# A minibinder against a helix-turn-helix transcriptional regulator

The surface that this binder covers, on a helix-turn-helix transcriptional regulator from Enterobacterales, is made of several helices and their adjoining loops. It mixes basic side chains with small polar residues, alanines and aromatic rings. The binder is a 75-residue chain with three helices.

Target sequence: MINESPKQTNFTTILLLPTKELRLERGIHQAQLAERIGKSPSSLAKIEAGKSPLTMDVFLAYCGALMVSPSAVMATAERYAALLSSKGWCILQSSLEDKDDDLLKASQEYYSSPGYKRRVNMNNIMPSALNGPIFYQNGNVDGLTVFMFALFPKCKQQQLEVIDQFPFQIN

Starting binder sequence: PPLFPGVPEGSPAYQLLDEARERILAAAAEDPFIAQDQLDVVNEVARQVIADGDNPSEETLDNLEAVADILERAQ

Backbone model:
């Protein structure tokens, strides 16, 4: 059965994801970044989970701590907003309750998924958060896995799949 | 010896913090990066509970909800 209502999110959620991905691609722990920006680990964890707002002050401090241009991160968010829009998503400028924010819900599912755990444990080479999305002439698109997870059921299925390639636990 | 000295062992906060820590450590061999981020949150909230004593601040209660979220997502 075809989904009958368009998916929706707000721009702050779209901005949060590349911002979080910059920390992740550099292997920086939440407590390390929190210290640099004057926040507690629990405060930063809530912000990155979307349980507390990513305010402009926090966003600028985040970018400063990672030595990235805020305009580059904002431009990346705008490109992902355009991608979501092109796939029929409604991008709101106002806040949404968590239950109404489809991108936030997808991101929370992705960052708890077996695919994400494999990614952080295997040090896979990934494009920089600031390089995507990449549009190919055949209509394919590549980009941050959290956005691909939210947009494409096959990517979602791949990330949710448990791969039992280890017959015993590895420390 | 108690895992969070200064937090009353019979309290709901102690039970939540202890259960979260045990769940995180059980997963730490497979997911060490994620476990470190989660442990940092649990340890920081434990220090807040100790500092607040008998009257936890609203911030500490909100942060205990972050610990509860760690437990829920570990399912």
């Amino acid at each position: 059965m075809i989904n009958e209502s368009p998916k929706q999110t707000n721009f702050t959620t779209i901005l949060l994801l590349p911002t979080k991905e910059l920390r992740l691609e550099r292997g920086i722990h939440q407590a390390q970044l929190a210290e640099r920006i004057g926040k507690s680990p629990s405060s930063l964890a809530k912000i990155e989970a979307g349980k507390s707002p990513l305010t402009m002050d926090v966003f600028l401090a985040y970018c400063g701590a990672l030595m990235v241009s805020p305009s580059a991160v904002m431009a990346t968010a705008e490109r992902y907003a355009a991608l979501l829009s092109s796939k029929g998503w409604c991008i709101l400028q106002s806040s949404l309750e968590d239950k109404d924010d489809d991108l936030l819900k997808a991101s929370q599912e992705y960052y708890s998924s077996p695919g994400y755990k494999r990614r952080v444990n295997m040090n896979n080479i990934m494009p920089s958060a600031l390089n995507g999305p990449i549009f190919y002439q055949n209509g394919n698109v590549d980009g941050l896995t959290v956005f691909m997870f939210a947009l494409f059921p096959k990517c979602k299925q791949q990330q949710l799949e448990v791969i039992d390639q280890f017959p015993f636990q590895i420390n | 010896p108690p895992l969070f000295p200064g937090v009353p062992e019979g309290s709901p906060a102690y039970q939540l913090l202890d259960e979260a820590r045990e769940r995180i450590l059980a997963a730490a061999a497979e997911d060490p990066f994620i476990a470190q981020d989660q442990l940092d949150v649990v340890n920081e909230v434990a220090r807040q509970v100790i500092a607040d004593g008998d009257n936890p601040s609203e911030e500490t209660l909100d942060n205990l909800e972050a610990v509860a979220d760690i437990l829920e997502r570990a399912q």

At the start, the binder's second helix runs from target Arg23 and His29 to target Pro41 and Ser42. Its third helix lies against target Lys46 and near Lys51, while the turn between its first two helices meets target Tyr116, Lys117, Val120 and Asn121.

All structures and outcomes here are computed, and none has been confirmed by experiment. Each step mutates the parent sequence, meaning the best design so far, and is compared with it.

## Step 1: Tyrosine in place of Asp31, asparagine in place of Gln36

For the variant with tyrosine in place of Asp31 and asparagine in place of Gln36, predicted affinity falls far below that of the parent sequence. In the parent, Asp31 rests against target Lys117 and hydrogen-bonds to Asn121, while Gln36 lies on target His29. The variant cannot be placed reliably on the target, so neither mutation can be singled out. Both are dropped.

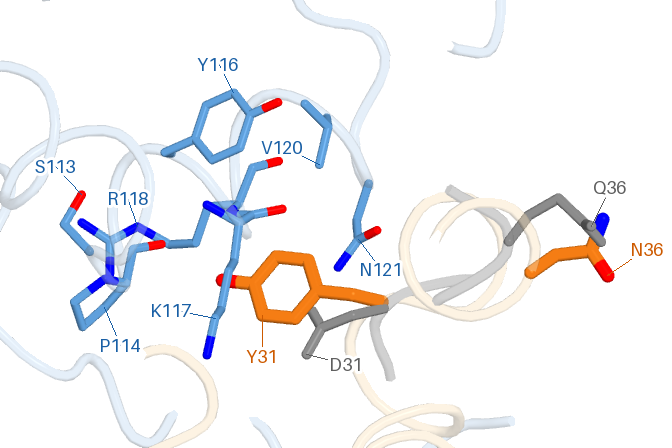
Tyrosine in place of Asp31 and asparagine in place of Gln36, overlaid on the parent's pose near target Lys117, Val120 and Asn121, with old side chains gray, new ones orange and target residues blue. Dashes in these pictures mark polar contacts in a single prediction; the text goes by what most predictions agree on, which may be fewer bonds.

## Step 2: Aspartate in place of Glu44, glutamate in place of Asp69

Aspartate in place of Glu44, together with glutamate in place of Asp69, greatly weakens the modelled interaction. Glu44 touches target Pro41 and hydrogen-bonds to the side chain and backbone of Ser42, whereas Asp69 only grazes target Lys51. Both mutations preserve charge and alter reach, but no dependable bound structure emerges to show why that matters. The parent sequence stands.

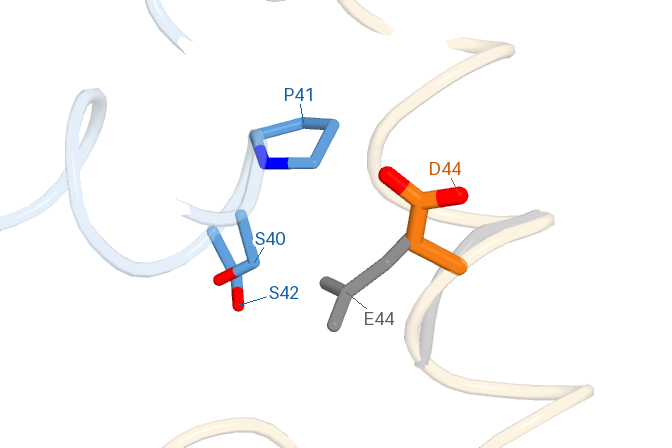
Aspartate in place of Glu44, overlaid on the parent's pose beside target Ser40, Pro41 and Ser42.

## Step 3: Tryptophan in place of Gln48

Predicted affinity with tryptophan in place of Gln48 is sharply reduced. Gln48 has no persistent target contact to lose, and the variant's position on the target is uncertain. The bulky indole might crowd nearby target Ser42, although the contacts do not establish this. The mutation is set aside.

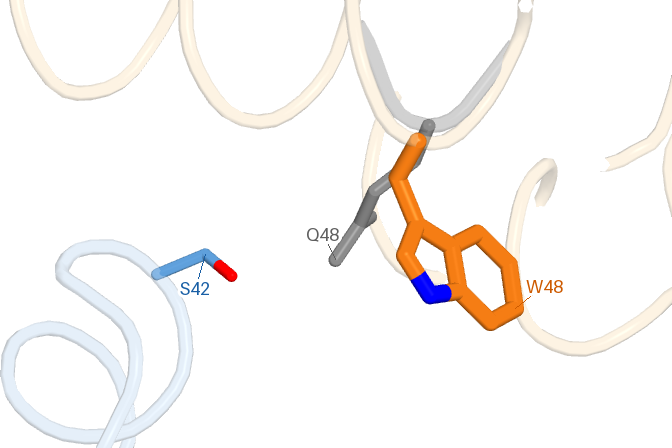
Tryptophan in place of Gln48, overlaid on the parent's pose near target Ser42.

## Step 4: Glutamine in place of Ile34

With glutamine in place of Ile34, recognition of the target is expected to improve. Isoleucine sits against target Tyr116, Lys117 and Val120, whereas glutamine merely brushes Tyr111. Elsewhere, binder Glu30 gains a salt bridge to target Lys117, and binder Glu44 a hydrogen bond to target Ser40. Binder Asp31 loses its contacts with Lys117 and Asn121, and binder Arg73 is no longer close to the like charge of target Lys51.

The benefit may therefore be indirect, with a polar residue letting the surrounding charges settle more favorably. Gln34 enters the parent sequence.

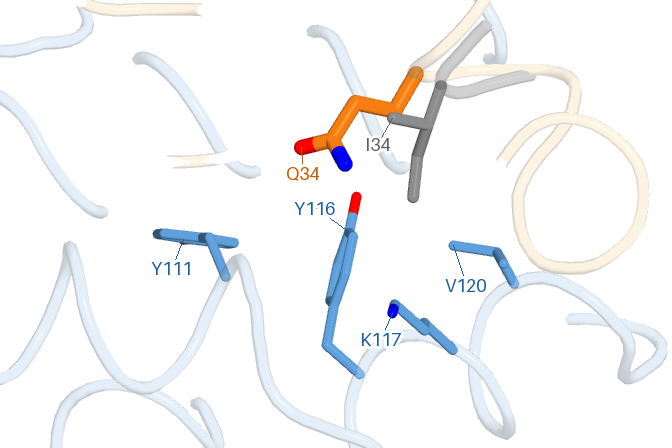
Glutamine in place of Ile34, with target Tyr111, Tyr116, Lys117 and Val120.

## Step 5: Lysine in place of Asp37

The complex bearing lysine in place of Asp37 is predicted to be far looser than that of the parent sequence. Asp37 forms a salt bridge with target Arg23, hydrogen-bonds to His29 and the Gln30 backbone, and nestles against His29 and Gln30. The variant has no trustworthy binding geometry, plausibly because it brings a positive charge to a site arranged around a carboxylate. Asp37 stays.

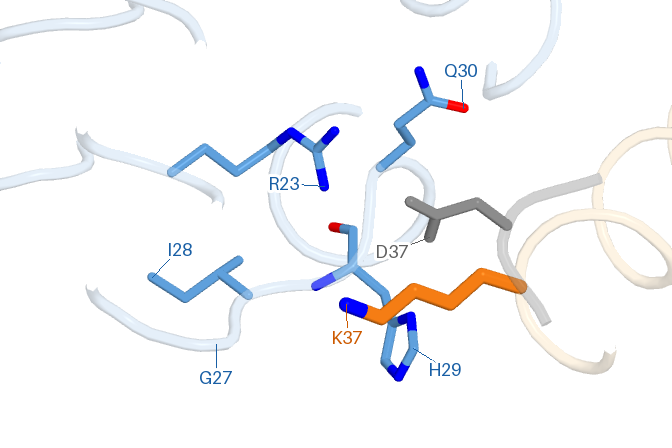
Lysine in place of Asp37, overlaid on the parent's pose near target Arg23, His29 and Gln30.

## Step 6: Methionine in place of Phe33

For the variant with methionine in place of Phe33, computed affinity falls steeply. Both side chains meet target Leu24, Gly27, Ile28 and His29, and the only loss is the packing of binder Asn63 against target Ser42. The contacts alone hardly explain so large an effect. A flat, rigid ring may fit this patch more closely than a flexible thioether, and Phe33 is retained.

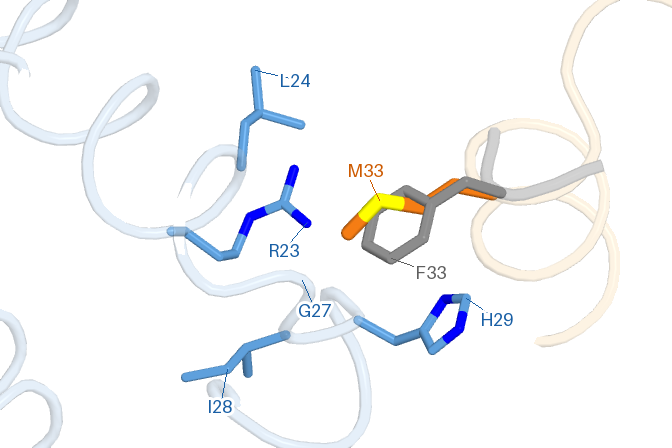
Methionine in place of Phe33, with target Leu24, Gly27, Ile28 and His29.

## Step 7: Phenylalanine in place of Ala66

Phenylalanine in place of Ala66 strengthens the predicted interaction. Alanine reaches only target Lys46, but the ring extends across Ala45, Lys46, Ala49 and Lys51. Alanine methyl groups and the hydrocarbon stems of lysines offer a nonpolar surface, and covering it probably supplies the gain.

Binder Asp69 also acquires a salt bridge to target Lys51, and binder Glu30 settles against target Lys117. Binder Val41 and Asn63 lose their packing against target Pro41 and Ser42, respectively. Phe66 is carried forward with Gln34.

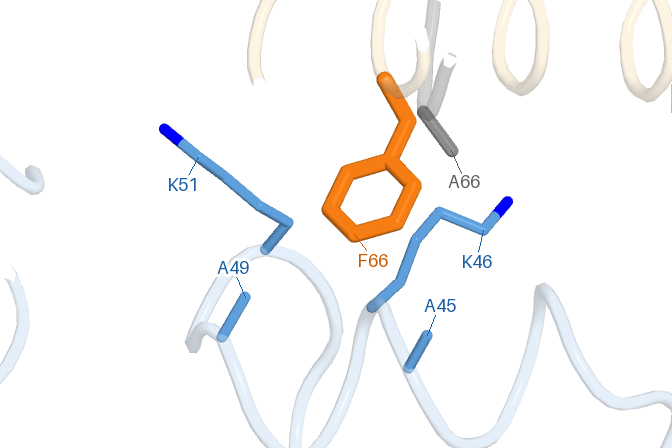
Phenylalanine in place of Ala66, with target Ala45, Lys46, Ala49 and Lys51.

## Step 8: Phenylalanine in place of Gln36, alanine in place of Phe66

Modelled affinity with phenylalanine in place of Gln36 and alanine in place of Phe66 is greatly reduced. The pair removes the ring from the target's alanine and lysine patch and adds bulk where glutamine meets target His29, and no reliable complex results. Losing Phe66 probably contributes, but earlier parents dock with Ala66, so Phe36 is suspect too. Neither mutation is kept.

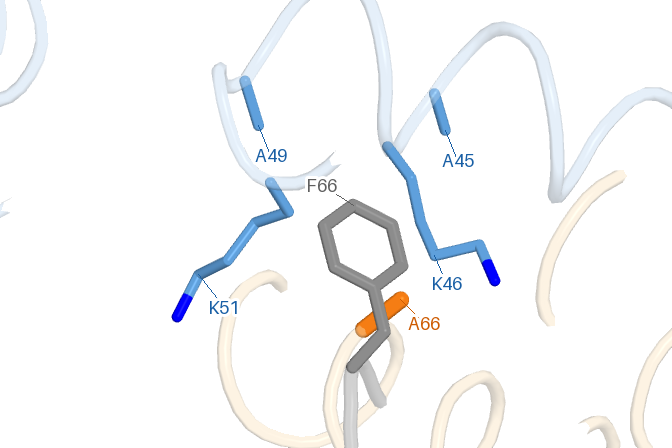
Alanine in place of Phe66, with target Ala45, Lys46, Ala49 and Lys51.

## Step 9: Valine in place of Phe33, tryptophan in place of Arg73

Should valine stand in place of Phe33 and tryptophan in place of Arg73, recognition is predicted to deteriorate. Valine keeps contact with target His29 but gives up Leu24, Gly27 and Ile28. Tryptophan lies against target Ala49, Lys51 and Gln108, removing both the arginine's like charge near Lys51 and its hydrogen bond to Gln108. The smaller footprint at position 33 is a likely cost, while the tryptophan's own effect is unresolved. The parent sequence is unchanged.

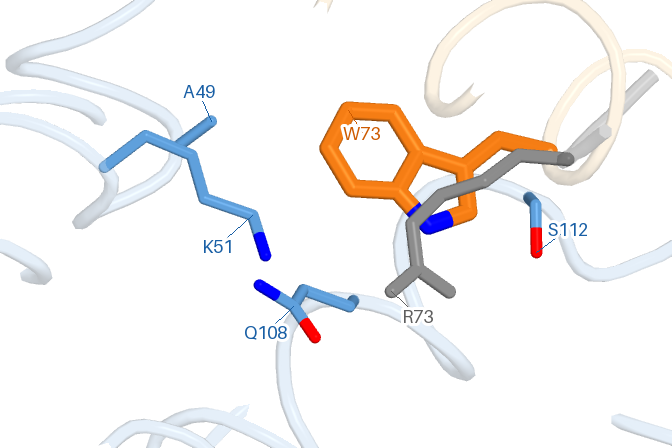
Tryptophan in place of Arg73, with target Ala49, Lys51 and Gln108.

## Step 10: Glutamate in place of Asp69

The complex bearing glutamate in place of Asp69 is predicted to be about as tight as the parent's. Either acid forms a salt bridge with target Lys51, whose flexible side chain can presumably accommodate the extra methylene. Asp69 remains.

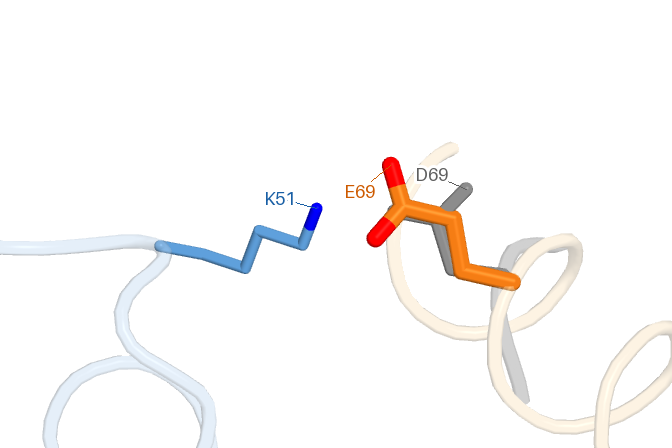
Glutamate in place of Asp69, with target Lys51.

## Step 11: Serine in place of Gln36

For the variant with serine in place of Gln36, predicted affinity stays roughly level. Glutamine leans on target His29, and serine scarcely reaches it, which suggests that this contact contributes little. The parent sequence keeps Gln36.

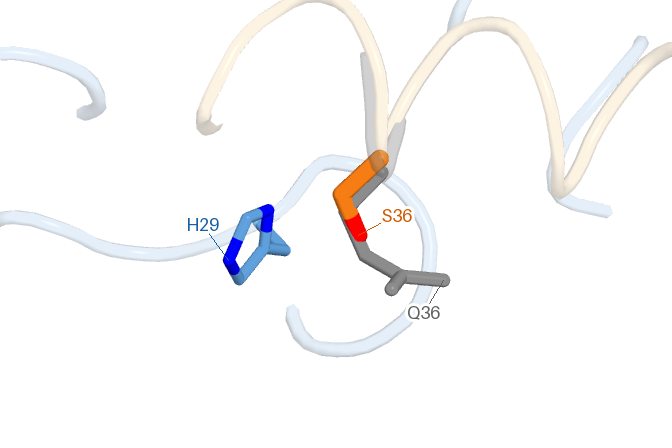
Serine in place of Gln36, with target His29.

## Step 12: Alanine in place of Asp31, valine in place of Gln34

Alanine in place of Asp31, with valine in place of Gln34, leaves the computed interaction essentially alone. Position 31 shifts its contact from target Val120 to Lys117, and valine rests on target Tyr116, which glutamine only skims. The salt bridges from binder Glu30 to target Lys117 and from binder Asp69 to target Lys51 disappear. New nonpolar contact may offset those losses, and neither mutation is adopted.

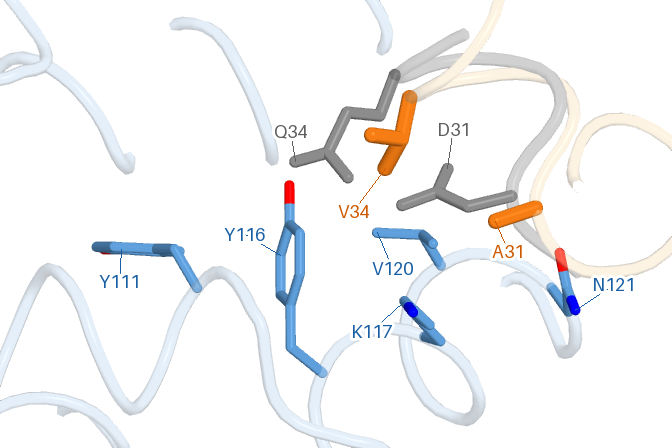
Alanine in place of Asp31 and valine in place of Gln34, with target Tyr111, Tyr116, Lys117 and Val120.

## Step 13: Aspartate in place of Glu44, alanine in place of Ile50

Predicted affinity with aspartate in place of Glu44 and alanine in place of Ile50 is improved. The shorter acid keeps the hydrogen bonds to the side chain and backbone of target Ser42, loses the one to Ser40, and comes against Pro41. Binder Gln48 gains a hydrogen bond to Ser42. Position 50 makes no lasting target contact with either residue.

Both mutations join the parent sequence, and neither can take sole credit. Asp44 also appears in the much poorer variant of step 2, so its effect may depend on the surrounding sequence.

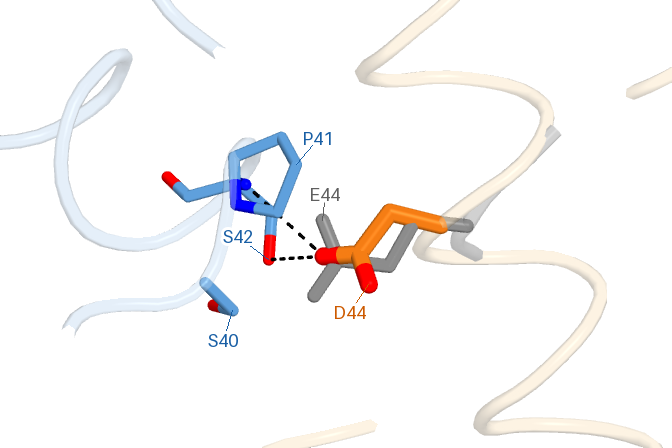
Aspartate in place of Glu44, with target Ser40, Pro41 and Ser42.

## Step 14: Asparagine in place of Phe33, tyrosine in place of Gln34

With asparagine in place of Phe33 and tyrosine in place of Gln34, recognition is expected to deteriorate severely. Of the target residues under the Phe33 ring, asparagine keeps only His29. Tyrosine trades glutamine's glancing touch on target Tyr111 for contact with Tyr116 and Lys117. That lysine now meets binder Asp31 and loses its salt bridge and packing with Glu30, while binder Asp37 no longer rests against target His29. The lost ring is a plausible cause, though the mutations are not separated. Both are discarded.

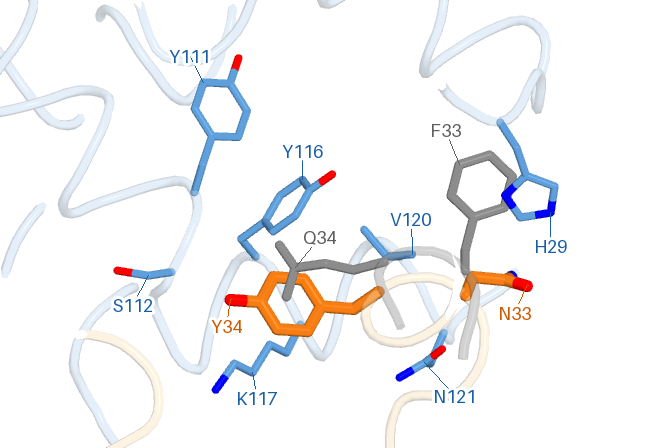
Asparagine in place of Phe33 and tyrosine in place of Gln34, with target His29, Tyr111, Tyr116 and Lys117.

## Step 15: Tyrosine in place of Leu16, serine in place of Asp37

The complex bearing tyrosine in place of Leu16 and serine in place of Asp37 is modelled as much looser than the parent's. Position 16 has no steady contact with the target before or after. Serine still touches target Gln30, but the salt bridge to Arg23 and the hydrogen bonds to His29 and Gln30 are gone. That loss probably dominates, although Tyr16 could also disturb the binder's fold. Neither is carried forward.

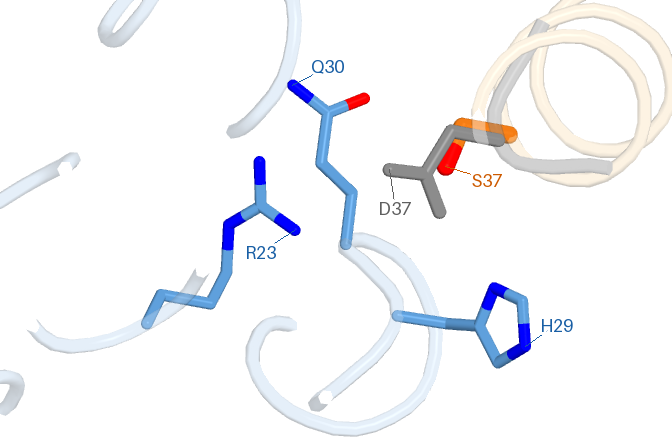
Serine in place of Asp37, with target Arg23, His29 and Gln30.

## Step 16: Proline in place of Asp37

For the variant with proline in place of Asp37, predicted affinity falls a long way. The aspartate's polar network gives way to a faint touch on target Gln30. Binder Phe33 loses target Gly27 and binder Glu30 loses target Lys117, although binder Asp44 gains a hydrogen bond to target Ser40. Proline lacks the carboxylate and may also distort the second helix. Asp37 is retained.

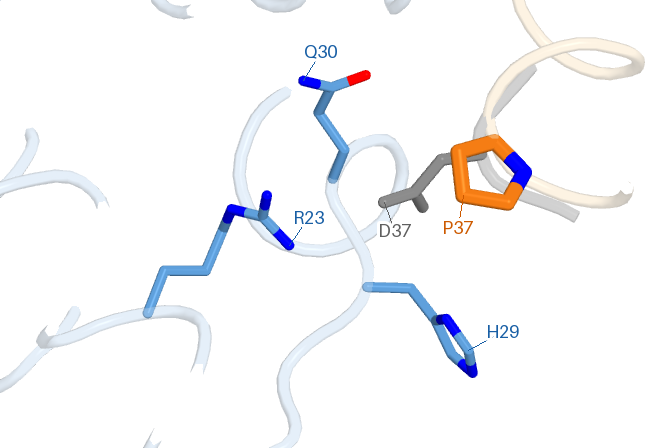
Proline in place of Asp37, with target Arg23, His29 and Gln30.

## The resulting design

The best design is that of step 13, which ranks far above the start in the predictions. It carries glutamine in place of Ile34, aspartate in place of Glu44, alanine in place of Ile50 and phenylalanine in place of Ala66, and its interface is modelled with confidence.

Final binder sequence: PPLFPGVPEGSPAYQLLDEARERILAAAAEDPFQAQDQLDVVNDVARQVAADGDNPSEETLDNLEFVADILERAQ

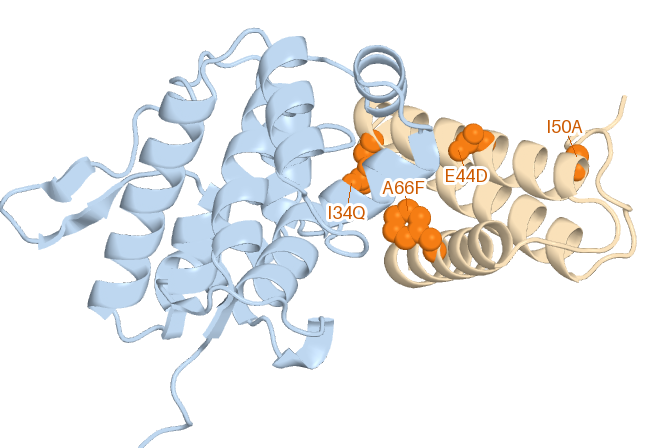
The whole final complex, with the target pale blue, the binder pale orange and the side chains that differ from the start as orange spheres.

## What this target wants from a binder

The predictions favor an interface carried by binder Phe33, Asp37 and Phe66. Position 33 suits an aromatic ring spread over target Leu24, Gly27, Ile28 and His29. Position 37 suits a carboxylate that engages target Arg23, His29 and the Gln30 backbone, and position 66 suits a broad nonpolar side chain over target Ala45, Lys46, Ala49 and Lys51.

In support, the best model has an acid at binder position 44 and glutamine at 48 hydrogen-bonding to target Ser42, with binder Glu30 and Asp62 pairing with target Lys117 and Lys46, respectively. Glutamine is favored over isoleucine at binder position 34, even though it touches less of the target. Serine at 36 and glutamate at 69 are each tolerated as single mutations.

The predictions disfavor reversing or removing the charge at position 37, replacing the ring at 33 with a flexible or smaller side chain, and placing tryptophan at 48. Aromatic residues at 31, 34 and 36 also call for caution, though each appears only alongside another mutation.